Biochemist: The target is Rpo5, a subunit of the archaeal DNA-directed RNA polymerase, and the binder is a nanobody. Residues are numbered straight along each chain, not by an antibody scheme.
Target: MSEEPETVQVFNVLNHELVPVHEVLDEDEAKALMARYGVKEDQLPKIQVADPAARAAGARPGDIIRVVRMSPTAGKAVAYRFVVEY
Starting nanobody: QVQLQESGGGLVQAGDSLRLSCAASGRTSSNLTMGWFRQAPGKEREFVAASDRYTYYPDSVKGRFTISRNNAKNTVYLQMNSLKPEDTAVYYCVADLNDPDEGFVPPEEMKYWGQGTQVTVSS

Predicted starting complex, target first:
């Protein structure tokens, strides 16, 4: 029984769990976000629908994705992107 | 790793103007997003203004408050005109180092907060 595969998997799991989570906002959440801050769709940073993270989240053009990542020094970080198809 | 220093608060009369400043130092970048929150006694923190490639304001201050920045000094300003007693609050500078092209960070989710500067508007 070797411990090496588990040690490698532990490091890989930690690295993978630092990868940002992408979640599609529903219509009400998206409207609330834009209204709360006075932000418009064209002011949001873009992500292509073909982007692997957008695809994994099941996003469609016109959706807003919430990106949740672990910051190296400050913990959880949240950001939003608008899904486009070019 | 970012330090924020607010200045410019004080006591003013209703109808007056006041300009707040906030300088960022430490590990900054050209893509630093900066903004302002305020908190009146007994109330929740309230978003006031933010600046990245665009400027953002809630309806409560739109038209009266203007955020601007000097990127060479990593300094953001809040020009507050036509002040009202309900604008009385501690004003906090906020900032985040995220690349704005990689995502919009809601101002209350920003990592760096100043200690605040008191603005008091008397009637």
């Amino acid at each position: 029984m070797s411990e090496e595969p588990e040690t490698v998997q532990v490091f890989n799991v930690l690295n993978h769990e630092l990868v940002p989570v992408h979640e599609v906002l529903d219509e009400d959440e998206a409207k609330a976000l834009m209204a709360r801050y006075g932000v418009k769709e064209d002011q949001l940073p873009k992500i292509q629908v073909a982007d692997p993270a957008a695809r994994a989240a099941g996003a469609r053009p016109g959706d807003i994705i919430r990106v949740v990542r672990m910051s190296p020094t400050a913990g959880k970080a949240v950001a939003y992107r608008f899904v486009v198809e070019y | 790793q970012v330090q924020l220093q607010e200045s410019g608060g004080g006591l003013v009369q209703a109808g007056d103007s006041l300009r707040l400043s906030c300088a960022a130092s430490g590990r900054t970048s050209s893509n630093l997003t900066m903004g302002w929150f305020r908190q009146a006694p007994g109330k929740e923190r309230e978003f006031v203004a933010a600046s990245d490639r665009y400027t953002y304001y809630p309806d409560s201050v739109k038209g009266r408050f203007t955020i601007s920045r000097n990127n060479a000094k990593n300094t953001v300003y809040l020009q507050m005109n036509s002040l009202k007693p309900e604008d009385t609050a501690v004003y906090y500078c906020v900032a985040d180092l995220n690349d704005p092209d990689e995502g919009f960070v809601p101002p209350e989710e920003m990592k760096y907060w100043g200690q605040g500067t008191q603005v008091t508007v008397s009637s």
How does the starting design sit?

Structural biologist: Mostly through CDR3, the long third loop, laid against a target helix (L33, R36, Y37), the loop residues L44 and A74, and a strand (V78 to R81). The binder's F104 packs on the target's Y37, L44 and Y80, and pairs backbone to backbone with Y80. P106 and P107 lie on Y37, and P106 also reaches Y80. E108 forms a salt bridge with R36 and a hydrogen bond with Y37, and packs on Y37 too. E109 packs on V78 and K111 on A74, while the backbone of E102 hydrogen-bonds to R81. From CDR2, Y54 packs on Q43 and Y56 on V39 and Q43. The framework adds F47, against Y37. These structures are models, and every gain, loss or neutral result we discuss is a computed estimate, not a measurement.

Biochemist: Let's begin with M110->F, near the end of CDR3. What does M110 touch?

Structural biologist: No target residue steadily. Even so, the substitution is predicted to boost binding by a large margin, so F110 joins the baseline. F110 has no steady target contact either, so the contacts don't explain the gain. An aromatic side chain may support the loop from within the binder, but that is a guess.

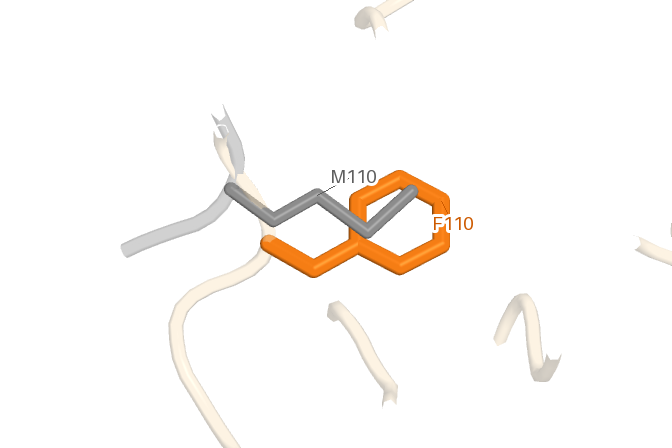
Close-up of M110->F, with the old side chain in gray and the new one in orange; target residues are blue in these views, but none is close enough to be drawn here. Throughout, dashed lines are the polar contacts of just the one model drawn; the text counts only contacts that most of the models share.

Biochemist: Now G103->A, just before F104. Glycine has no side chain, so what is there to lose?

Structural biologist: G103 only grazes the target's P45, A79, Y80 and R81. Adding one methyl group is computed to be highly unfavorable, and the baseline keeps G103. A103 grazes the same four residues, and F104 even picks up packing on P45. The likely problem is that this spot has little room for a side chain.

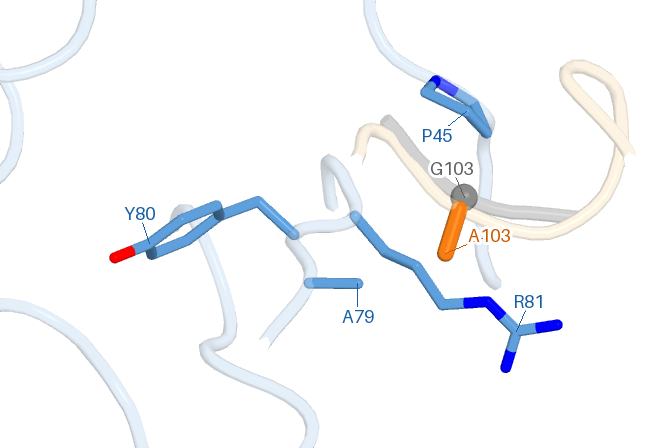
Close-up of G103->A, with target residues P45, A79, Y80 and R81.

Biochemist: In CDR2, Y54->F removes only a hydroxyl. What was Y54 doing?

Structural biologist: It packs on the target's Q43. The substitution is predicted to be harmless, with binding about level with the baseline, which stays as it was. F54 packs on Q43 just as Y54 did, which suggests that the ring matters here more than the hydroxyl.

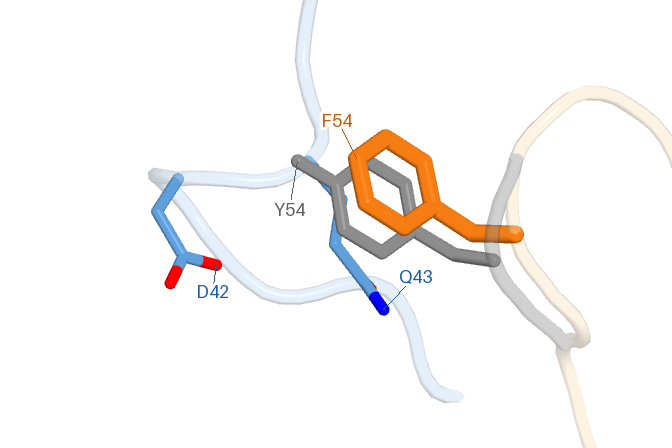
Close-up of Y54->F, with target residues D42 and Q43.

Biochemist: E108->D keeps the negative charge but shortens the side chain. Does E108 need its length?

Structural biologist: E108 has the salt bridge with the target's R36, plus a hydrogen bond to Y37 and packing on it. With D108, predicted binding is stronger, and the substitution is carried forward. The new residue keeps all three interactions. The shorter acid may simply hold them with less flexibility.

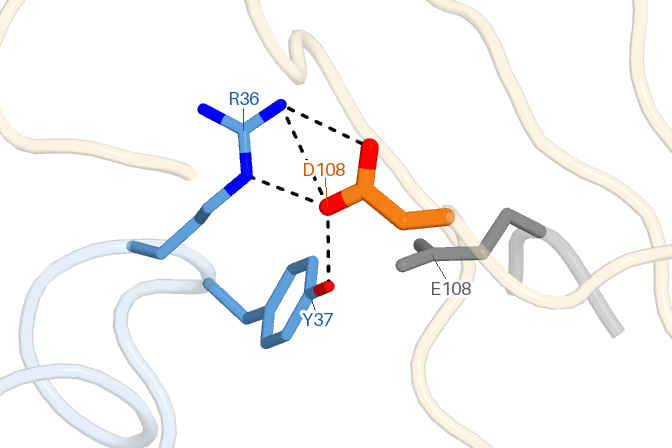
Close-up of E108->D, with target residues R36 and Y37.

Biochemist: What about N98->H, early in CDR3?

Structural biologist: N98 has no steady contact with the target. The substitution is predicted to be helpful, and H98 enters the baseline, which now carries F110, D108 and H98. H98 doesn't touch the target steadily either. Any benefit probably comes from within the binder, and the contacts can't say how.

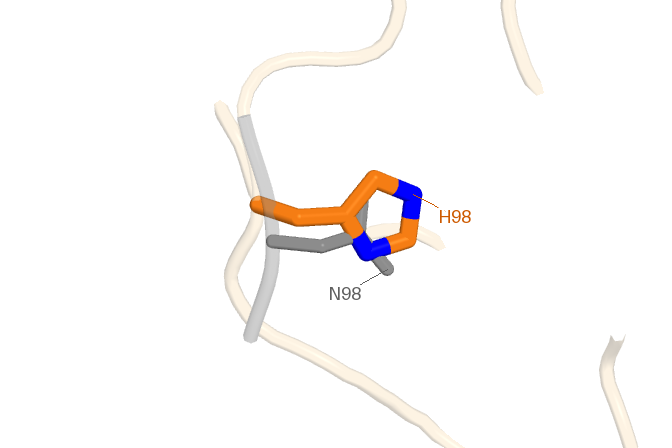
Close-up of N98->H, where no target residue is close enough to be drawn.

Biochemist: Back to CDR2 with Y56->V, an aromatic traded for a small aliphatic. What does Y56 cover?

Structural biologist: The target's V39 and Q43. This candidate is predicted to diminish binding severely, so Y56 stays. V56 still packs on V39 but loses Q43. Around it, Y54 shifts from Q43 to P45, the backbone of D101 hydrogen-bonds to R81, and E102 gains a salt bridge with R69. Those additions don't rescue the prediction, perhaps because valine is too small to cover what tyrosine covered.

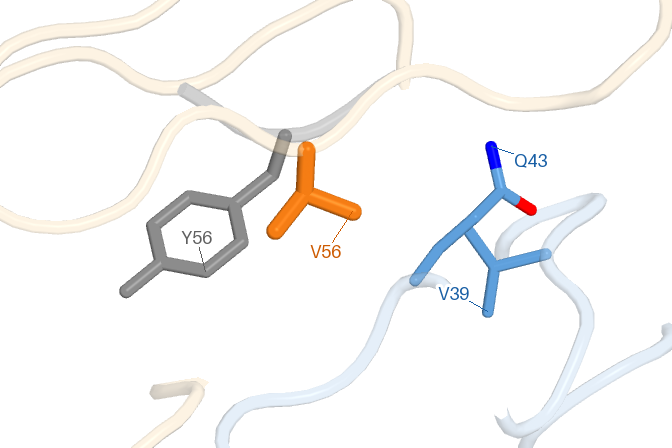
Close-up of Y56->V, with the old binder laid onto the new pose and target residues V39 and Q43.

Biochemist: F104->I keeps the position greasy but drops the ring. What is at stake?

Structural biologist: A good deal of the interface. In the current baseline F104 packs on the target's Y37, V39, L44 and Y80, and its backbone pairs with that of Y80. Predicted binding is far weaker with isoleucine, and the baseline is unchanged. The model no longer settles on a trustworthy arrangement, so there are no new contacts to read. Greasiness alone seems not to replace the aromatic ring.

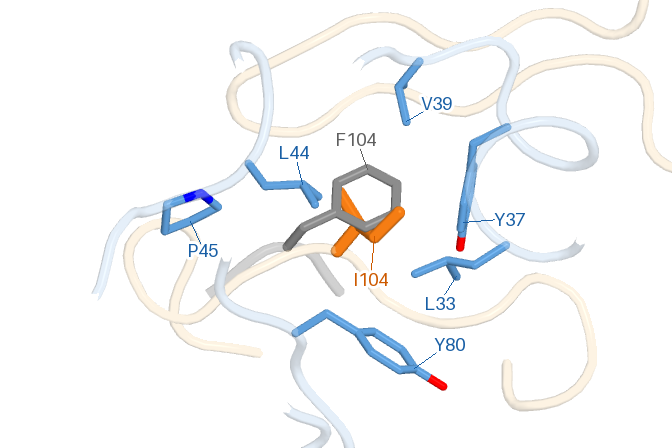
Close-up of F104->I, with target residues L33, Y37, V39, L44, P45 and Y80.

Biochemist: P107 lies on Y37. Would P107->F, which could put ring against ring, do better?

Structural biologist: P107's one target contact is that packing on Y37. The substitution is computed to be unfavorable, and P107 remains. F107 still packs on Y37, so the contact list doesn't show what is lost. One possibility is that the loop misses proline's rigidity.

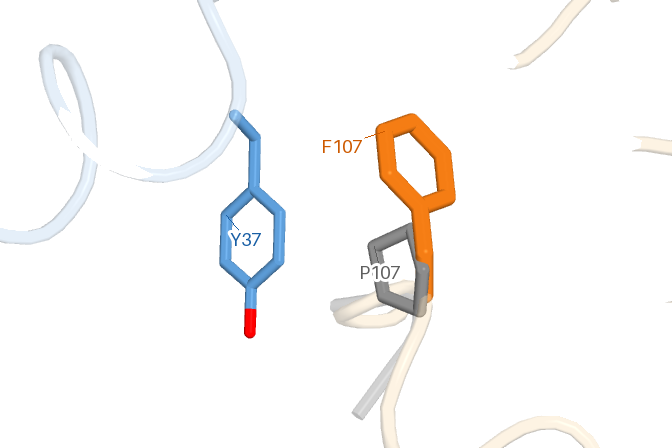
Close-up of P107->F, with target residue Y37.

Biochemist: At position 56, Y56->Q brings a polar side chain. Y56 packs on V39 and Q43, so might glutamine suit Q43?

Structural biologist: It is predicted to be strongly harmful, and tyrosine stays. Q56 packs on neither V39 nor Q43. It rests on G38 instead, with a backbone-to-backbone hydrogen bond to Y37. Y54 gains packing on L44 and P45, and F104 on P45, yet the outcome is still poor. A likely reason is the loss of the aromatic surface over V39 and Q43.

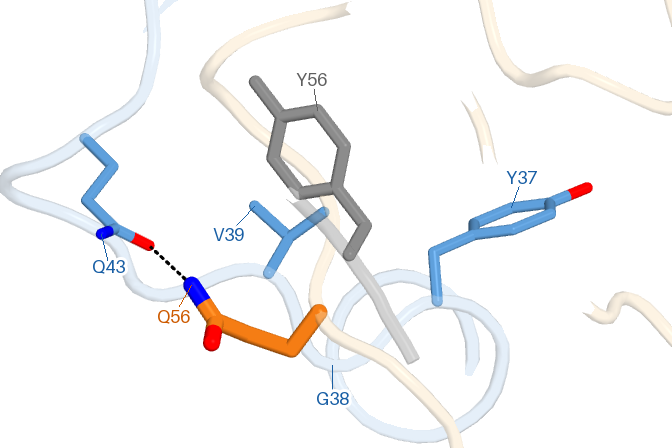
Close-up of Y56->Q, with target residues Y37, G38, V39 and Q43.

Biochemist: And P107->L, a flexible greasy side chain in place of the proline on Y37?

Structural biologist: Predicted binding drops sharply, and the baseline holds. No reliable placement of the complex comes out of the modelling, so L107's contacts can't be described. As with phenylalanine, the loss of proline's stiffness could be to blame.

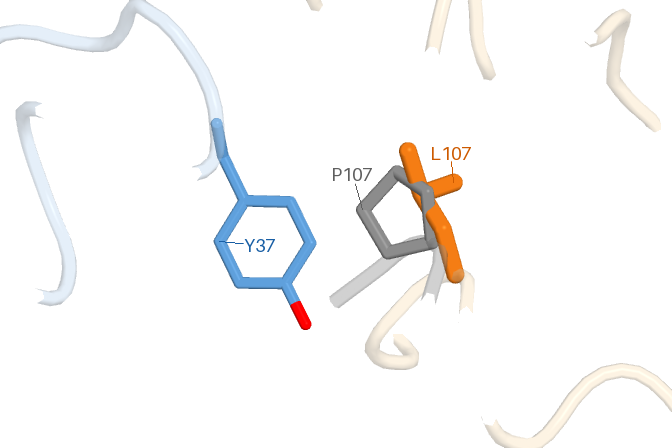
Close-up of P107->L, with target residue Y37.

Biochemist: V105->T swaps a side chain for one of similar size but more polar. What does V105 contact?

Structural biologist: It makes only slight contact with the target's V78 and A79. The candidate is predicted to diminish binding, so V105 stays. T105 has the same slight contacts, and the backbone of D101 gains a hydrogen bond to R81. The added polarity may be unwelcome beside two nonpolar residues.

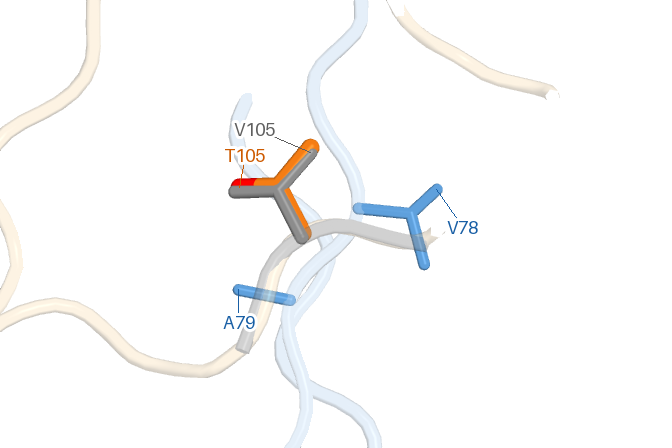
Close-up of V105->T, with target residues V78 and A79.

Biochemist: Let's try Y56->T, small and with a hydroxyl, in place of the tyrosine on V39 and Q43.

Structural biologist: This one is predicted to be harmful, though less so than valine or glutamine, and it isn't adopted. T56's side chain hydrogen-bonds to the backbone of Y37 and packs on G38 and V39, but the packing on Q43 is gone. The new hydrogen bond apparently doesn't make up for the missing ring.

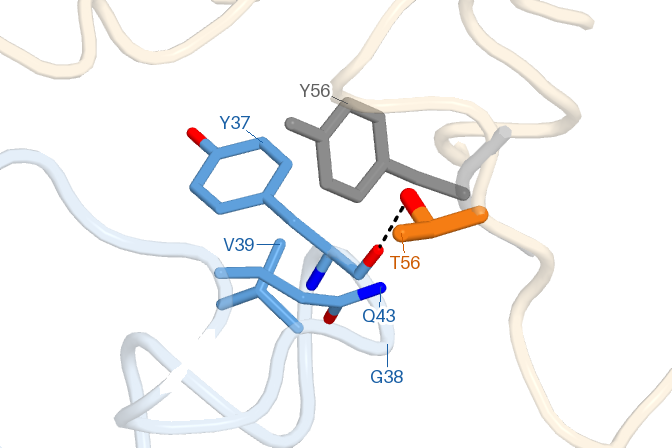
Close-up of Y56->T, with target residues Y37, G38, V39 and Q43.

Biochemist: F104->V is smaller still than isoleucine. F104 packs on Y37, V39, L44 and Y80; can valine hold any of that?

Structural biologist: The prediction is discouraging: binding is computed to be far weaker, and F104 is kept. Again the modelled complex is too uncertain to assign contacts. Valine, like isoleucine, lacks the ring and probably the size to fill this site.

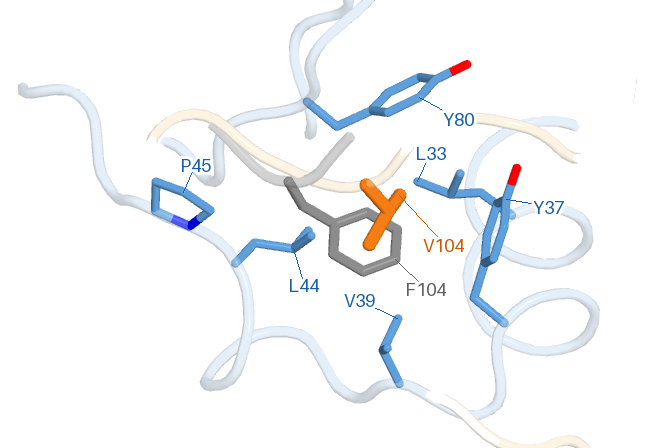
Close-up of F104->V, with target residues L33, Y37, V39, L44, P45 and Y80.

Biochemist: Y56->I is greasier than tyrosine and larger than valine. Would that be enough over V39 and Q43?

Structural biologist: Not by these predictions, which put it far below the baseline, so Y56 stays. I56 packs on V39 and misses Q43. F104 adds packing on P45, and D101's backbone adds a hydrogen bond to R81. The extra bulk still isn't aromatic, which is probably the shortfall.

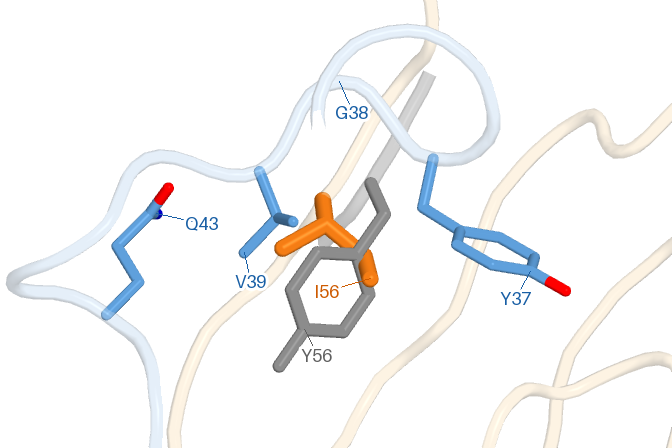
Close-up of Y56->I, with target residues Y37, G38, V39 and Q43.

Biochemist: V105->P would put three prolines in a row. V105 only grazes V78 and A79, so is there slack?

Structural biologist: Little, it seems. The substitution is computed to be very unfavorable and is left out. The model gives no dependable pose to compare. Proline's rigid ring probably restricts the backbone in a way this stretch can't accept.

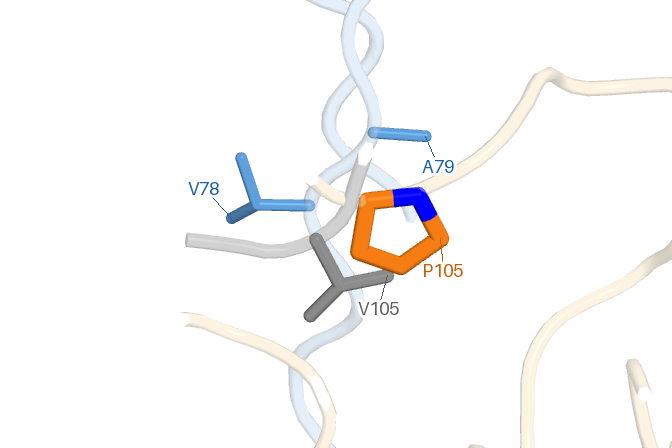
Close-up of V105->P, with target residues V78 and A79.

Biochemist: P106->E places a charge where P106 packs on Y37, V78 and Y80. What happens?

Structural biologist: Predicted binding is weaker, and P106 stays. Yet the contact list grows: E106 keeps all that packing, hydrogen-bonds to Y37 and Y80, and pairs its backbone with V78's, while E102 forms a salt bridge with R69. The contacts therefore don't explain the loss. The cost of placing a charge against largely nonpolar surface is one candidate reason.

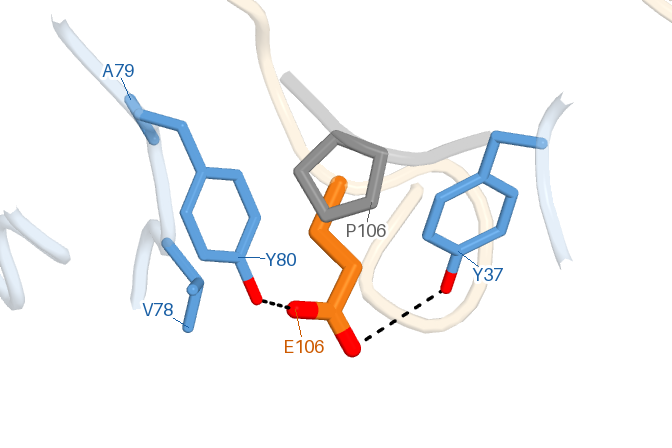
Close-up of P106->E, with target residues Y37, V78, A79 and Y80.

Biochemist: If V105 touches V78 and A79 so lightly, could V105->W fill the space?

Structural biologist: It is predicted to be badly harmful, and valine remains. The modelled binder has no settled position, so no contacts can be credited to W105. Tryptophan is probably too large for this place.

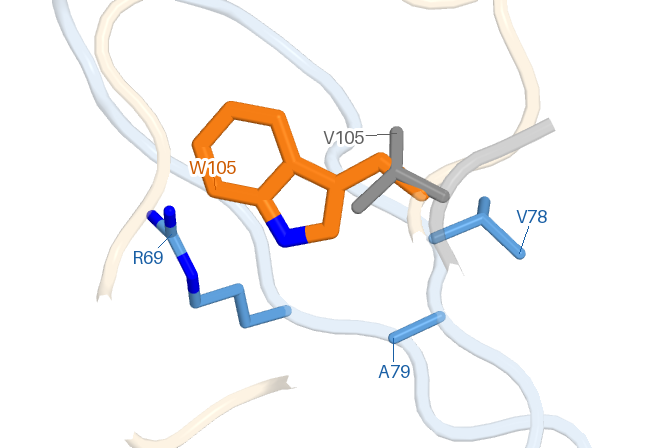
Close-up of V105->W, with target residues R69, V78 and A79.

Biochemist: And G103->L, with a much larger side chain than alanine, where glycine just grazes P45, A79, Y80 and R81?

Structural biologist: It is expected to weaken binding greatly, and G103 stays. The complex can't be modelled with confidence, so the new contacts are unknown. Since even a methyl group was costly here, crowding is the natural suspicion.

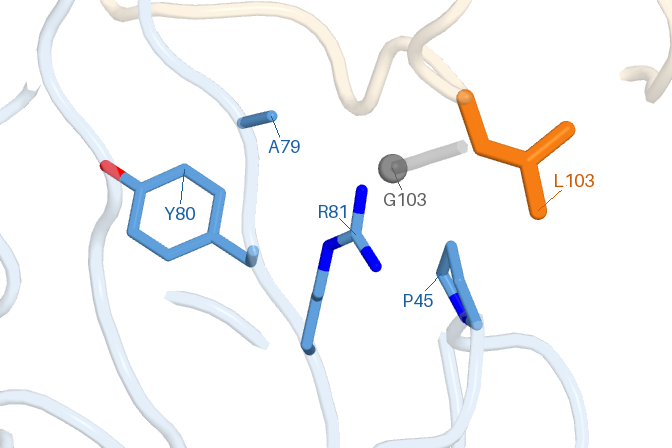
Close-up of G103->L, with target residues P45, A79, Y80 and R81.

Biochemist: So which candidate is the overall best?

Structural biologist: The one carrying M110->F/E108->D/N98->H. Its predicted binding is far stronger than the starting design's, and its interface is modelled with confidence, though whether it really binds is unknown.
Best design: QVQLQESGGGLVQAGDSLRLSCAASGRTSSNLTMGWFRQAPGKEREFVAASDRYTYYPDSVKGRFTISRNNAKNTVYLQMNSLKPEDTAVYYCVADLHDPDEGFVPPDEFKYWGQGTQVTVSS

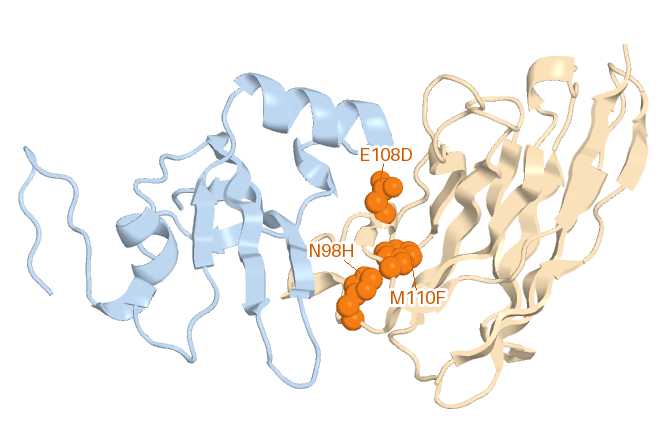
The whole final complex, with the target in pale blue, the binder in pale orange and the side chains that differ from the start as orange spheres.

Biochemist: What does this target want from a binder, then?

Structural biologist: The predictions favor an aromatic anchor at 104, set among Y37, V39, L44 and Y80; isoleucine and valine both do far worse there. They favor tyrosine at 56, covering V39 and Q43, since V, Q, T and I all lose the Q43 packing and are all predicted to bind less well. At 54 an aromatic ring on Q43 is enough, with or without the hydroxyl.

Position 108 suits an acid facing R36 and Y37, and the shorter aspartate is preferred to glutamate. Prolines are favored at 106 and 107, against Y37, although the contacts don't fully show why. Keep glycine at 103, and keep valine at 105, where polar, rigid and very bulky replacements all do worse.

Phenylalanine at 110 and histidine at 98 each help in the predictions without steady target contact, so residues away from the interface deserve attention too, even when the reason is unclear. Above all, avoid trading the aromatic contacts at 104 and 56 for small or aliphatic side chains, and don't judge a substitution by its number of contacts: several candidates gain some and are still predicted to bind less well.